A site made of exposed hydrophobic side chains and backbone peptide groups poses a double problem: a binder must cover the nonpolar surface while replacing the hydrogen bonds that water makes to the backbone. Here the site belongs to a DUF192 domain-containing protein, and the binder is a helical miniprotein of 94 residues. All structures and effects on binding are computational predictions, not measurements.

Target sequence: MFRRSVPDGYALVFPFDGADTQWLHMLFVPFAIDALWLVDGEVRKRKRLAPFVGLGRGRADTVVELPAGAADGVSVGDEVRLVE

Starting binder: LSSKSLRFFIAQMIINYAGFRPIMKELARKYGSKRLEELAKRMNKLMEELLRAVRRGEEERVMKIMIEFMKVNAEFIKELAELIKKEAKEKRKQ

A model of the two together, with the target as the first chain:
Amino acid sequence: MFRRSVPDGYALVFPFDGADTQWLHMLFVPFAIDALWLVDGEVRKRKRLAPFVGLGRGRADTVVELPAGAADGVSVGDEVRLVE
Amino acid sequence: LSSKSLRFFIAQMIINYAGFRPIMKELARKYGSKRLEELAKRMNKLMEELLRAVRRGEEERVMKIMIEFMKVNAEFIKELAELIKKEAKEKRKQ
Repeated sequence: MFRRSVPDGYALVFPFDGADTQWLHMLFVPFAIDALWLVDGEVRKRKRLAPFVGLGRGRADTVVELPAGAADGVSVGDEVRLVE
Repeated sequence: LSSKSLRFFIAQMIINYAGFRPIMKELARKYGSKRLEELAKRMNKLMEELLRAVRRGEEERVMKIMIEFMKVNAEFIKELAELIKKEAKEKRKQ
């Protein structure tokens, strides 16, 4: 399995001005990702999104997209601290 | 349709496309496919038009461009799938 467009150890972070329902889509993404929906740093949902056709919905004030497998140790209810 | 939801959908699409564009170019080269190359060029032009329409706040035009963008992307994926099938079949004859 080859991952060409997501650097190892990196995350894409999408902050919002408050918690609301956030839809993620995988248009133009040729590999799976792990997605986290966070409210006040707490994981409300975790979902693996399939290449191209993956969709996910959850309440979030922050969405995090990670390489597939990177969220394997993350459970709903965990607190996540974004370091960068 | 909420304008906030549309903005985020488009932002995701723009970020995703920036990563996918070089992959499309390499796939067209790998298979020697003029069809993939033409489709990739068309998608690049649609992205330019989309960015202009978004900047100008032209929501109806944005929606029309997104529909066309998705049609062209579907054609690219279909062509790529056929090329991958041909490659896999040829390897099995070895």

Initially, the binder's first helix lies along a target strand and the loop that follows it. Binder Phe8 rests on target Phe14, Phe16 and Leu24, while binder Phe9, Gln12 and Asn16 hydrogen-bond to the target backbone. The third helix meets target Leu27, Phe28 and Phe52. Each trial edits the binder and is compared with the baseline, the best design so far.

## Trial 1: positions 16 and 19

Together, p.Asn16Arg and p.Gly19Pro are predicted to destabilize the complex severely. Binder Asn16 hydrogen-bonds to the backbone of target Leu27 and touches Phe28 and Val29, whereas Gly19 has no persistent partner. The variant has no reliable binding pose. Proline may distort the first helix, but its effect cannot be separated from that of arginine.

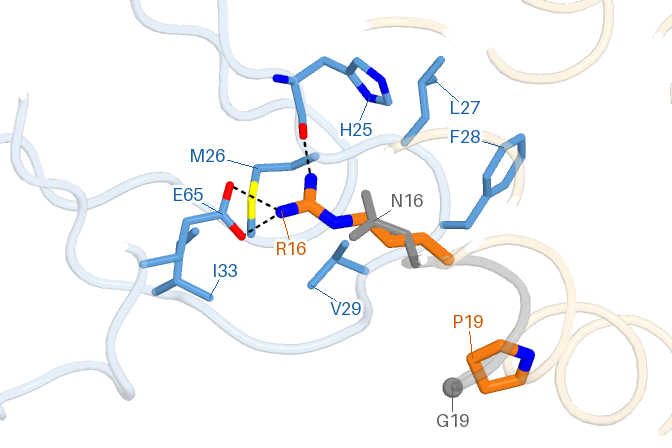
Edits p.Asn16Arg and p.Gly19Pro near target His25, Leu27, Phe28 and Val29, with old side chains gray, new ones orange and target residues blue. Only one of the repeated predictions is pictured each time, with dashes for its possible hydrogen bonds; the text follows the consensus of the predictions, so the two can differ.

## Trial 2: positions 8, 12 and 17

With p.Phe8Trp, p.Gln12Thr and p.Tyr17Arg, the modelled interface deteriorates sharply, leaving the binder's placement uncertain. In the baseline, binder Gln12 hydrogen-bonds to the backbone of target Trp23 and His25, and threonine is probably too short to do so. Enlarging the ring at position 8, or putting a charge where binder Tyr17 meets target Phe28, could also contribute.

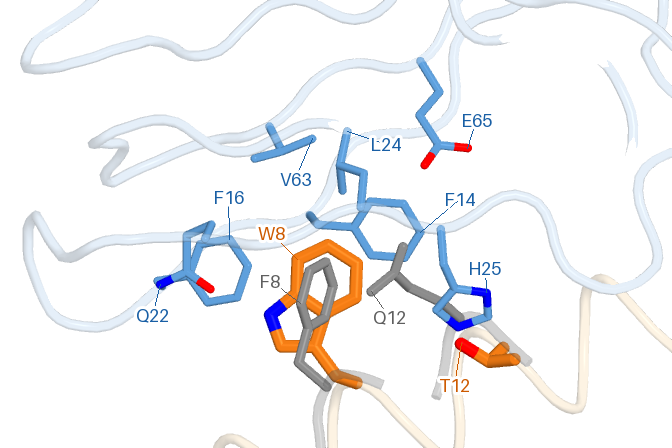
Edits p.Gln12Thr and p.Phe8Trp, superposed on the baseline pose, with target Phe14, Phe16, Leu24 and His25.

## Trial 3: positions 8, 12 and 77

The combination of p.Phe8Tyr, p.Gln12Tyr and p.Ile77Ala is predicted to destabilize the complex greatly, and no dependable pose emerges. It introduces a hydroxyl into the nonpolar contact at binder position 8, removes the hydrogen-bonding amide of Gln12, and shortens Ile77, which touches target Phe52. Any of these could be responsible.

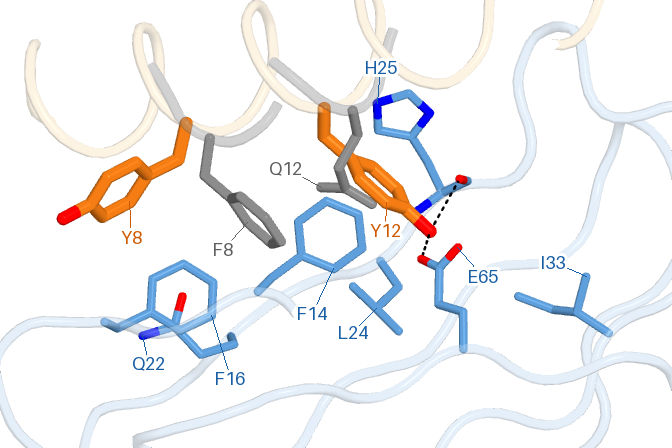
Edits p.Gln12Tyr and p.Phe8Tyr with target Phe14, Phe16, Leu24 and His25.

## Trial 4: position 8

After p.Phe8Met alone, the modelled interface deteriorates drastically. The binder loses the ring that lies against target Phe14, Phe16 and Leu24, and can no longer be placed with confidence. Since methionine is also hydrophobic, this patch appears to need the flat, rigid shape of phenylalanine as well as its nonpolar character.

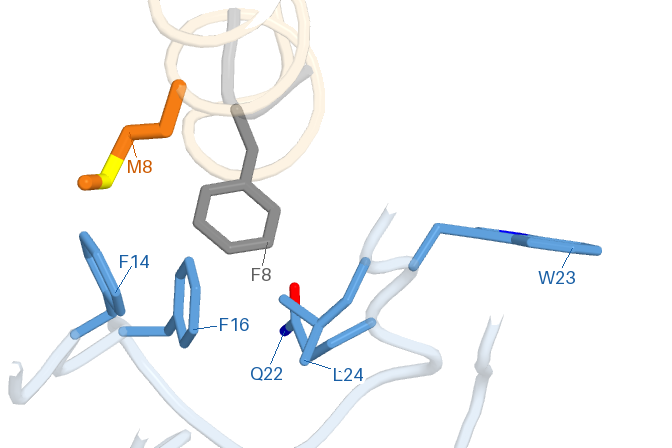
Edit p.Phe8Met with target Phe14, Phe16 and Leu24.

## Trial 5: positions 9, 12 and 17

Introducing p.Phe9Asn, p.Gln12Phe and p.Tyr17Thr is predicted to destabilize the complex strongly, with no well-defined pose. The binder gives up aromatic contacts from Phe9 to target His25 and from Tyr17 to target Phe28. Its new Phe12 also lacks side-chain hydrogen-bonding groups, so it might bury the strand's backbone unsatisfied. The individual costs are unresolved.

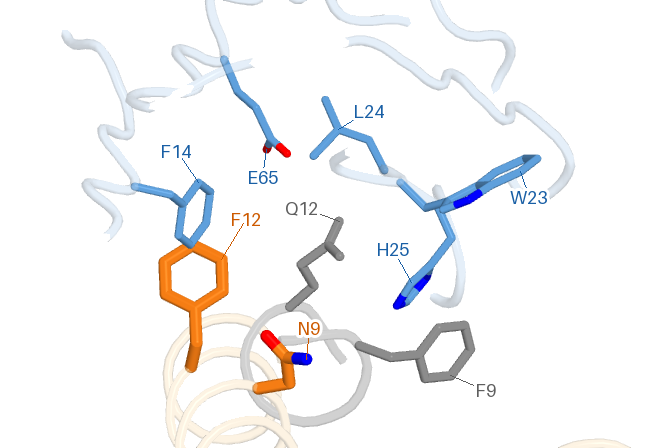
Edits p.Gln12Phe and p.Phe9Asn, superposed on the baseline pose, with target Trp23, Leu24 and His25.

## Trial 6: positions 15, 23 and 73

The modelled interface deteriorates markedly when p.Ile15Val, p.Ile23Ala and p.Asn73Arg are combined. In the baseline, binder Ile15 contacts target Phe14, Ile23 grazes target Pro30, and Asn73 lies against target Phe28. The variant yields no trustworthy pose, perhaps because it trims nonpolar surface while bringing a long, charged side chain to the Phe28 ring.

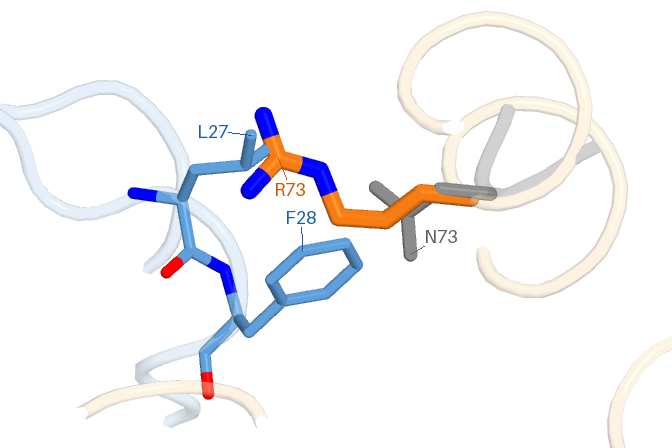
Edit p.Asn73Arg, superposed on the baseline pose, with target Leu27 and Phe28.

## Trial 7: position 73

The edit p.Asn73His is predicted to stabilize the complex. Binder Asn73 touches only target Phe28, while histidine keeps that contact and also reaches Phe52. Its compact, polar ring plausibly offers these aromatic residues a broader surface than the amide does. His73 enters the baseline.

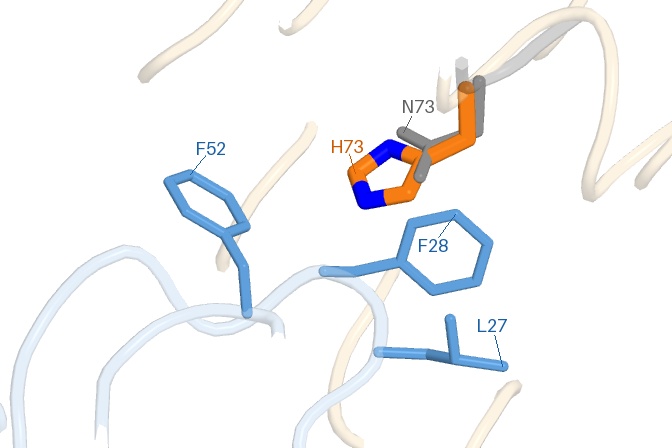
Edit p.Asn73His with target Leu27, Phe28 and Phe52.

## Trial 8: position 9

With p.Phe9Trp, the modelled interface deteriorates. Binder Phe9 now contacts target His25 and Leu27; tryptophan keeps His25 and the backbone hydrogen bond to it, but exchanges Leu27 for Trp23 and Leu55. Binder His73 also gains a hydrogen bond to the backbone of target Phe28. These contacts do not explain the decline, and Phe9 stays.

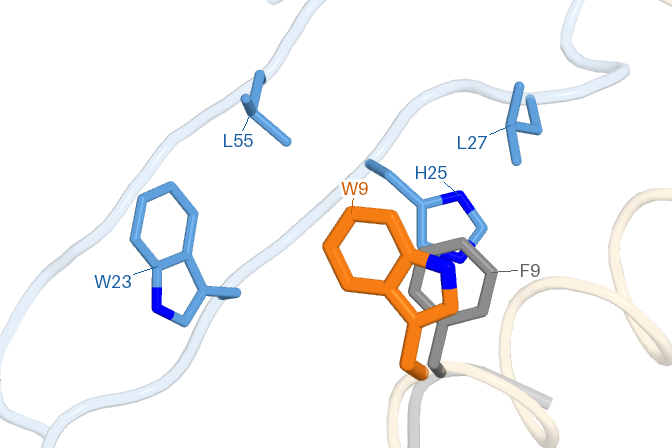
Edit p.Phe9Trp with target Trp23, His25, Leu27 and Leu55.

## Trial 9: position 77

On its own, p.Ile77Phe is predicted to destabilize the complex severely. Binder Ile77 sits against target Phe52, but with phenylalanine there the binding mode becomes uncertain. A large, rigid ring probably cannot fit where the third helix approaches the target.

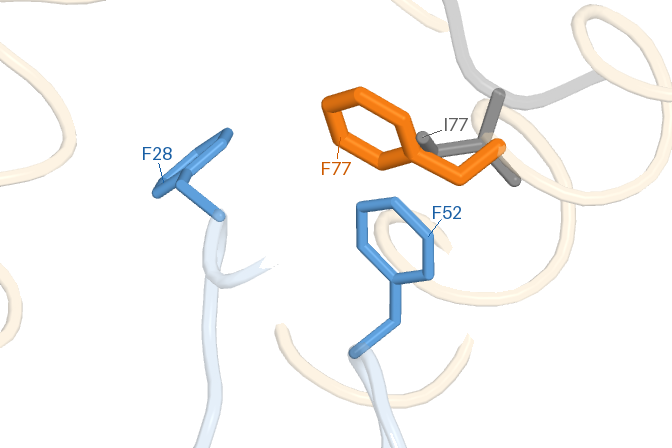
Edit p.Ile77Phe with target Phe28 and Phe52.

## Trial 10: position 5

The modelled interface improves with p.Ser5Gln. Neither serine nor glutamine makes a lasting contact with the target in this comparison, so contacts offer no explanation. Glutamine's greater helix propensity might help near the start of the first helix. Gln5 is carried forward.

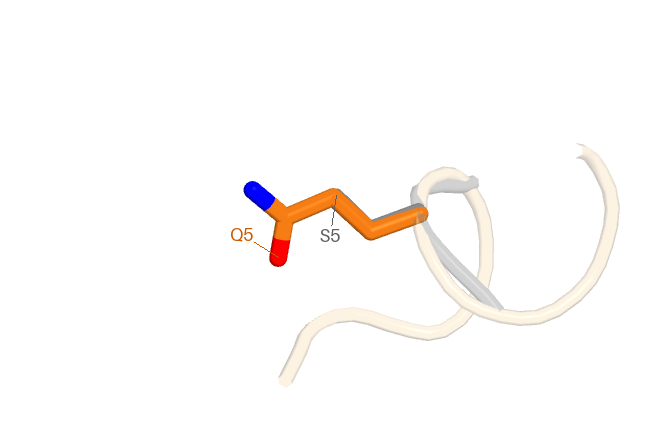
Edit p.Ser5Gln, with no target residue close enough to be drawn.

## Trial 11: position 13

The edit p.Met13Leu is predicted to destabilize the complex. Binder Met13 touches target Phe28 in this baseline. Leucine adds His25 and Leu27, and binder Met43 also comes against Phe28. The extra contacts do not account for the result, although a branched side chain may fit less easily than flexible methionine. Met13 is retained.

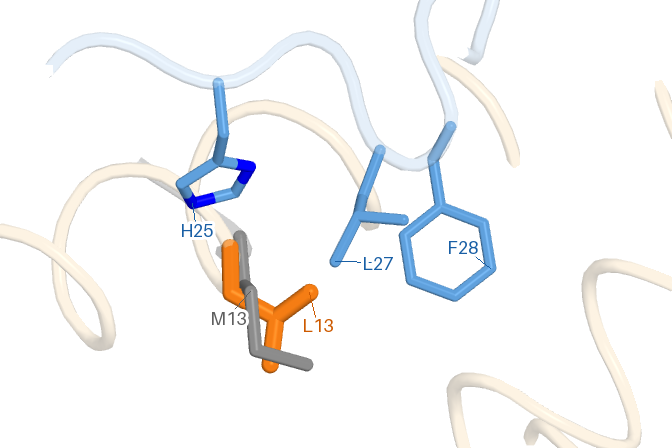
Edit p.Met13Leu with target His25, Leu27 and Phe28.

## Trial 12: positions 13, 20 and 73

When p.Met13Gln, p.Phe20Tyr and p.His73Tyr are made together, the modelled interface deteriorates greatly and no credible pose remains. All three original binder residues contact target Phe28, with Phe20 also meeting Pro30 and Phe52, and His73 meeting Phe52. Added polarity or bulk around Phe28 may be the cause, but no single edit can be blamed.

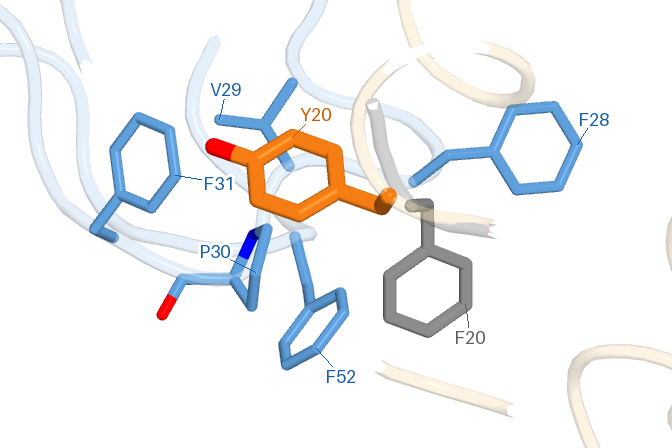
Edit p.Phe20Tyr, superposed on the baseline pose, with target Phe28, Pro30 and Phe52.

## Trial 13: positions 9 and 77

Paired, p.Phe9Trp and p.Ile77Val are predicted to stabilize the complex. Binder Trp9 again trades target Leu27 for Trp23 and Leu55, preserving its packing and backbone hydrogen bond with His25. The smaller Val77 still reaches target Phe52, and binder His73 gains contact with target Leu27.

The same tryptophan is unfavorable in trial 8, so its value may depend on Val77 or on the intervening Gln5. Valine is not tested alone and cannot be given sole credit. Both edits join the baseline.

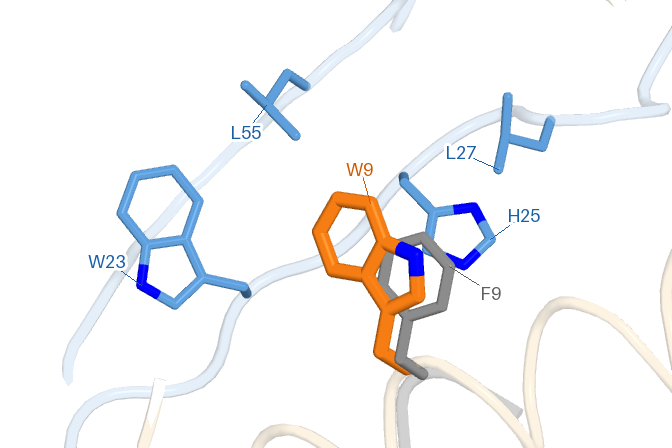
Edit p.Phe9Trp with target Trp23, His25, Leu27 and Leu55.

## Trial 14: positions 16, 19 and 27

With p.Asn16Lys, p.Gly19Leu and p.Leu27Phe, the modelled interface improves. Binder Lys16 gives up asparagine's contact with target Phe28 and its hydrogen bond to the Leu27 backbone. It instead bonds to the backbone of target His25, forms a salt bridge with Glu65, and lies along Leu12 and Val29. Lysine seems suited to this spot because its nonpolar stem can cross hydrophobic surface and deliver a charge beyond it.

Binder Leu19 touches target Leu12, where glycine offers no side chain. Binder Phe27 brushes target Pro30 and Phe52, whereas the leucine it replaces has no stable contact. Nearby, binder Ile15 moves from target Phe14 to Leu12, and binder Phe20 exchanges target Phe52 for Tyr10 and Val29. All three edits are carried forward, and the gain belongs to the set.

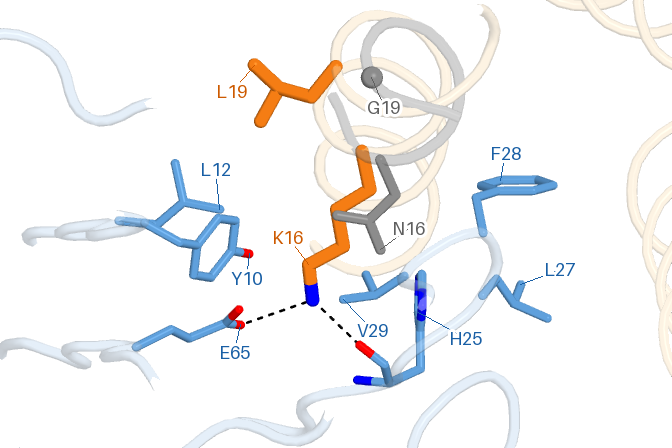
Edits p.Asn16Lys and p.Gly19Leu with target Leu12, His25, Val29 and Glu65.

## Trial 15: position 73

The substitution p.His73Ile is predicted to destabilize the complex. Isoleucine still touches target Leu27 and Phe28, but lacks histidine's contact with Phe52 and its hydrogen bond to the Phe28 backbone. A hydrogen bond that binder Gln5 makes in this baseline, to the backbone of target Thr21, also disappears. Histidine, which stays, appears useful for combining ring packing with a polar group.

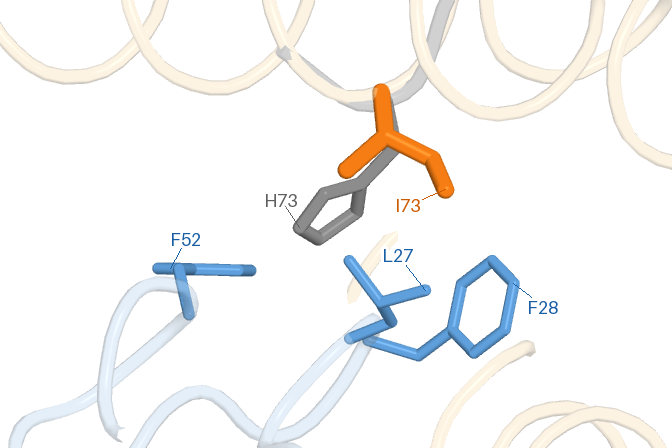
Edit p.His73Ile with target Leu27, Phe28 and Phe52.

## Trial 16: position 24

After p.Met24Leu, the modelled interface is essentially unchanged in quality. Both side chains contact target Phe28; leucine adds Phe52, and binder Phe27 settles against target Pro30. Either nonpolar residue seems adequate, and the baseline keeps Met24.

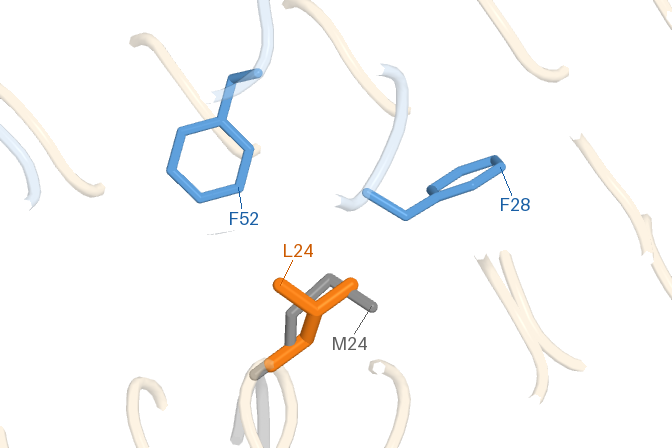
Edit p.Met24Leu with target Phe28 and Phe52.

## Trial 17: position 20

The edit p.Phe20Gln is predicted to leave the complex about as stable as before. Glutamine preserves binder Phe20's contacts with target Phe28, Pro30 and Phe31, but not those with Tyr10 and Val29. Binder Ile15 loses target Leu12, while binder Phe27 gains target Pro30. An aromatic ring thus seems dispensable here in this background, though Phe20 is kept.

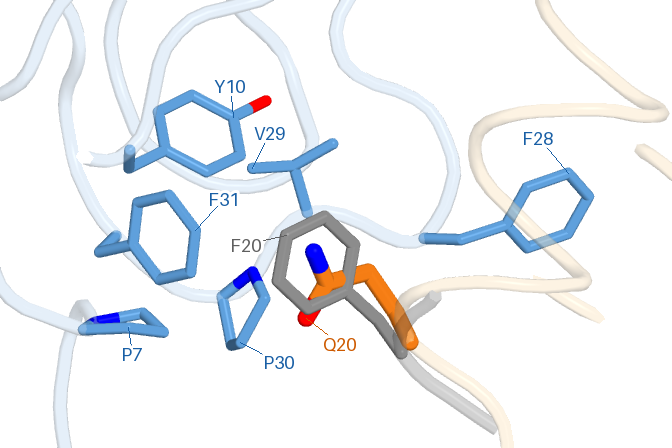
Edit p.Phe20Gln with target Tyr10, Phe28, Val29, Pro30 and Phe31.

## What the predictions favor

The best design is the one from trial 14, whose modelled interface is confidently defined and far better than the starting one. It carries p.Ser5Gln, p.Phe9Trp, p.Asn16Lys, p.Gly19Leu, p.Leu27Phe, p.Asn73His and p.Ile77Val.

Final binder: LSSKQLRFWIAQMIIKYALFRPIMKEFARKYGSKRLEELAKRMNKLMEELLRAVRRGEEERVMKIMIEFMKVHAEFVKELAELIKKEAKEKRKQ

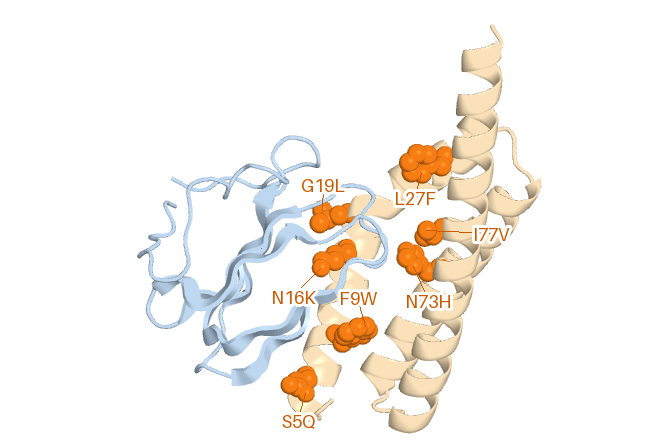
The final complex, with the target pale blue, the binder pale orange and side chains that differ from the start as orange spheres.

Along the first helix, the predictions favor phenylalanine at binder position 8, against target Phe14, Phe16 and Leu24. They also favor keeping Gln12 bonded to the backbone of target Trp23 and His25, although it is only ever replaced alongside other residues. Glutamine is preferred to serine at position 5. Binder Lys16, reaching target Glu65, and Leu19, covering target Leu12, are supported as part of a set with Phe27, while the value of Trp9 depends on context.

Target Phe28 is the other center of the interface, surrounded by binder Met13, Tyr17, Phe20, Met24, Met43, Phe69 and His73. Here the predictions favor methionine over leucine at position 13, a small hydrogen-bonding ring at 73, and a modest aliphatic side chain at 77 beside target Phe52. Positions 20 and 24 tolerate glutamine and leucine, respectively. The changes to avoid are exchanging the ring at position 8 for a flexible chain, placing a bulky aromatic at 77, and making 73 purely aliphatic; proline within the first helix is also suspect. Additional contacts alone do not ensure a more stable predicted complex.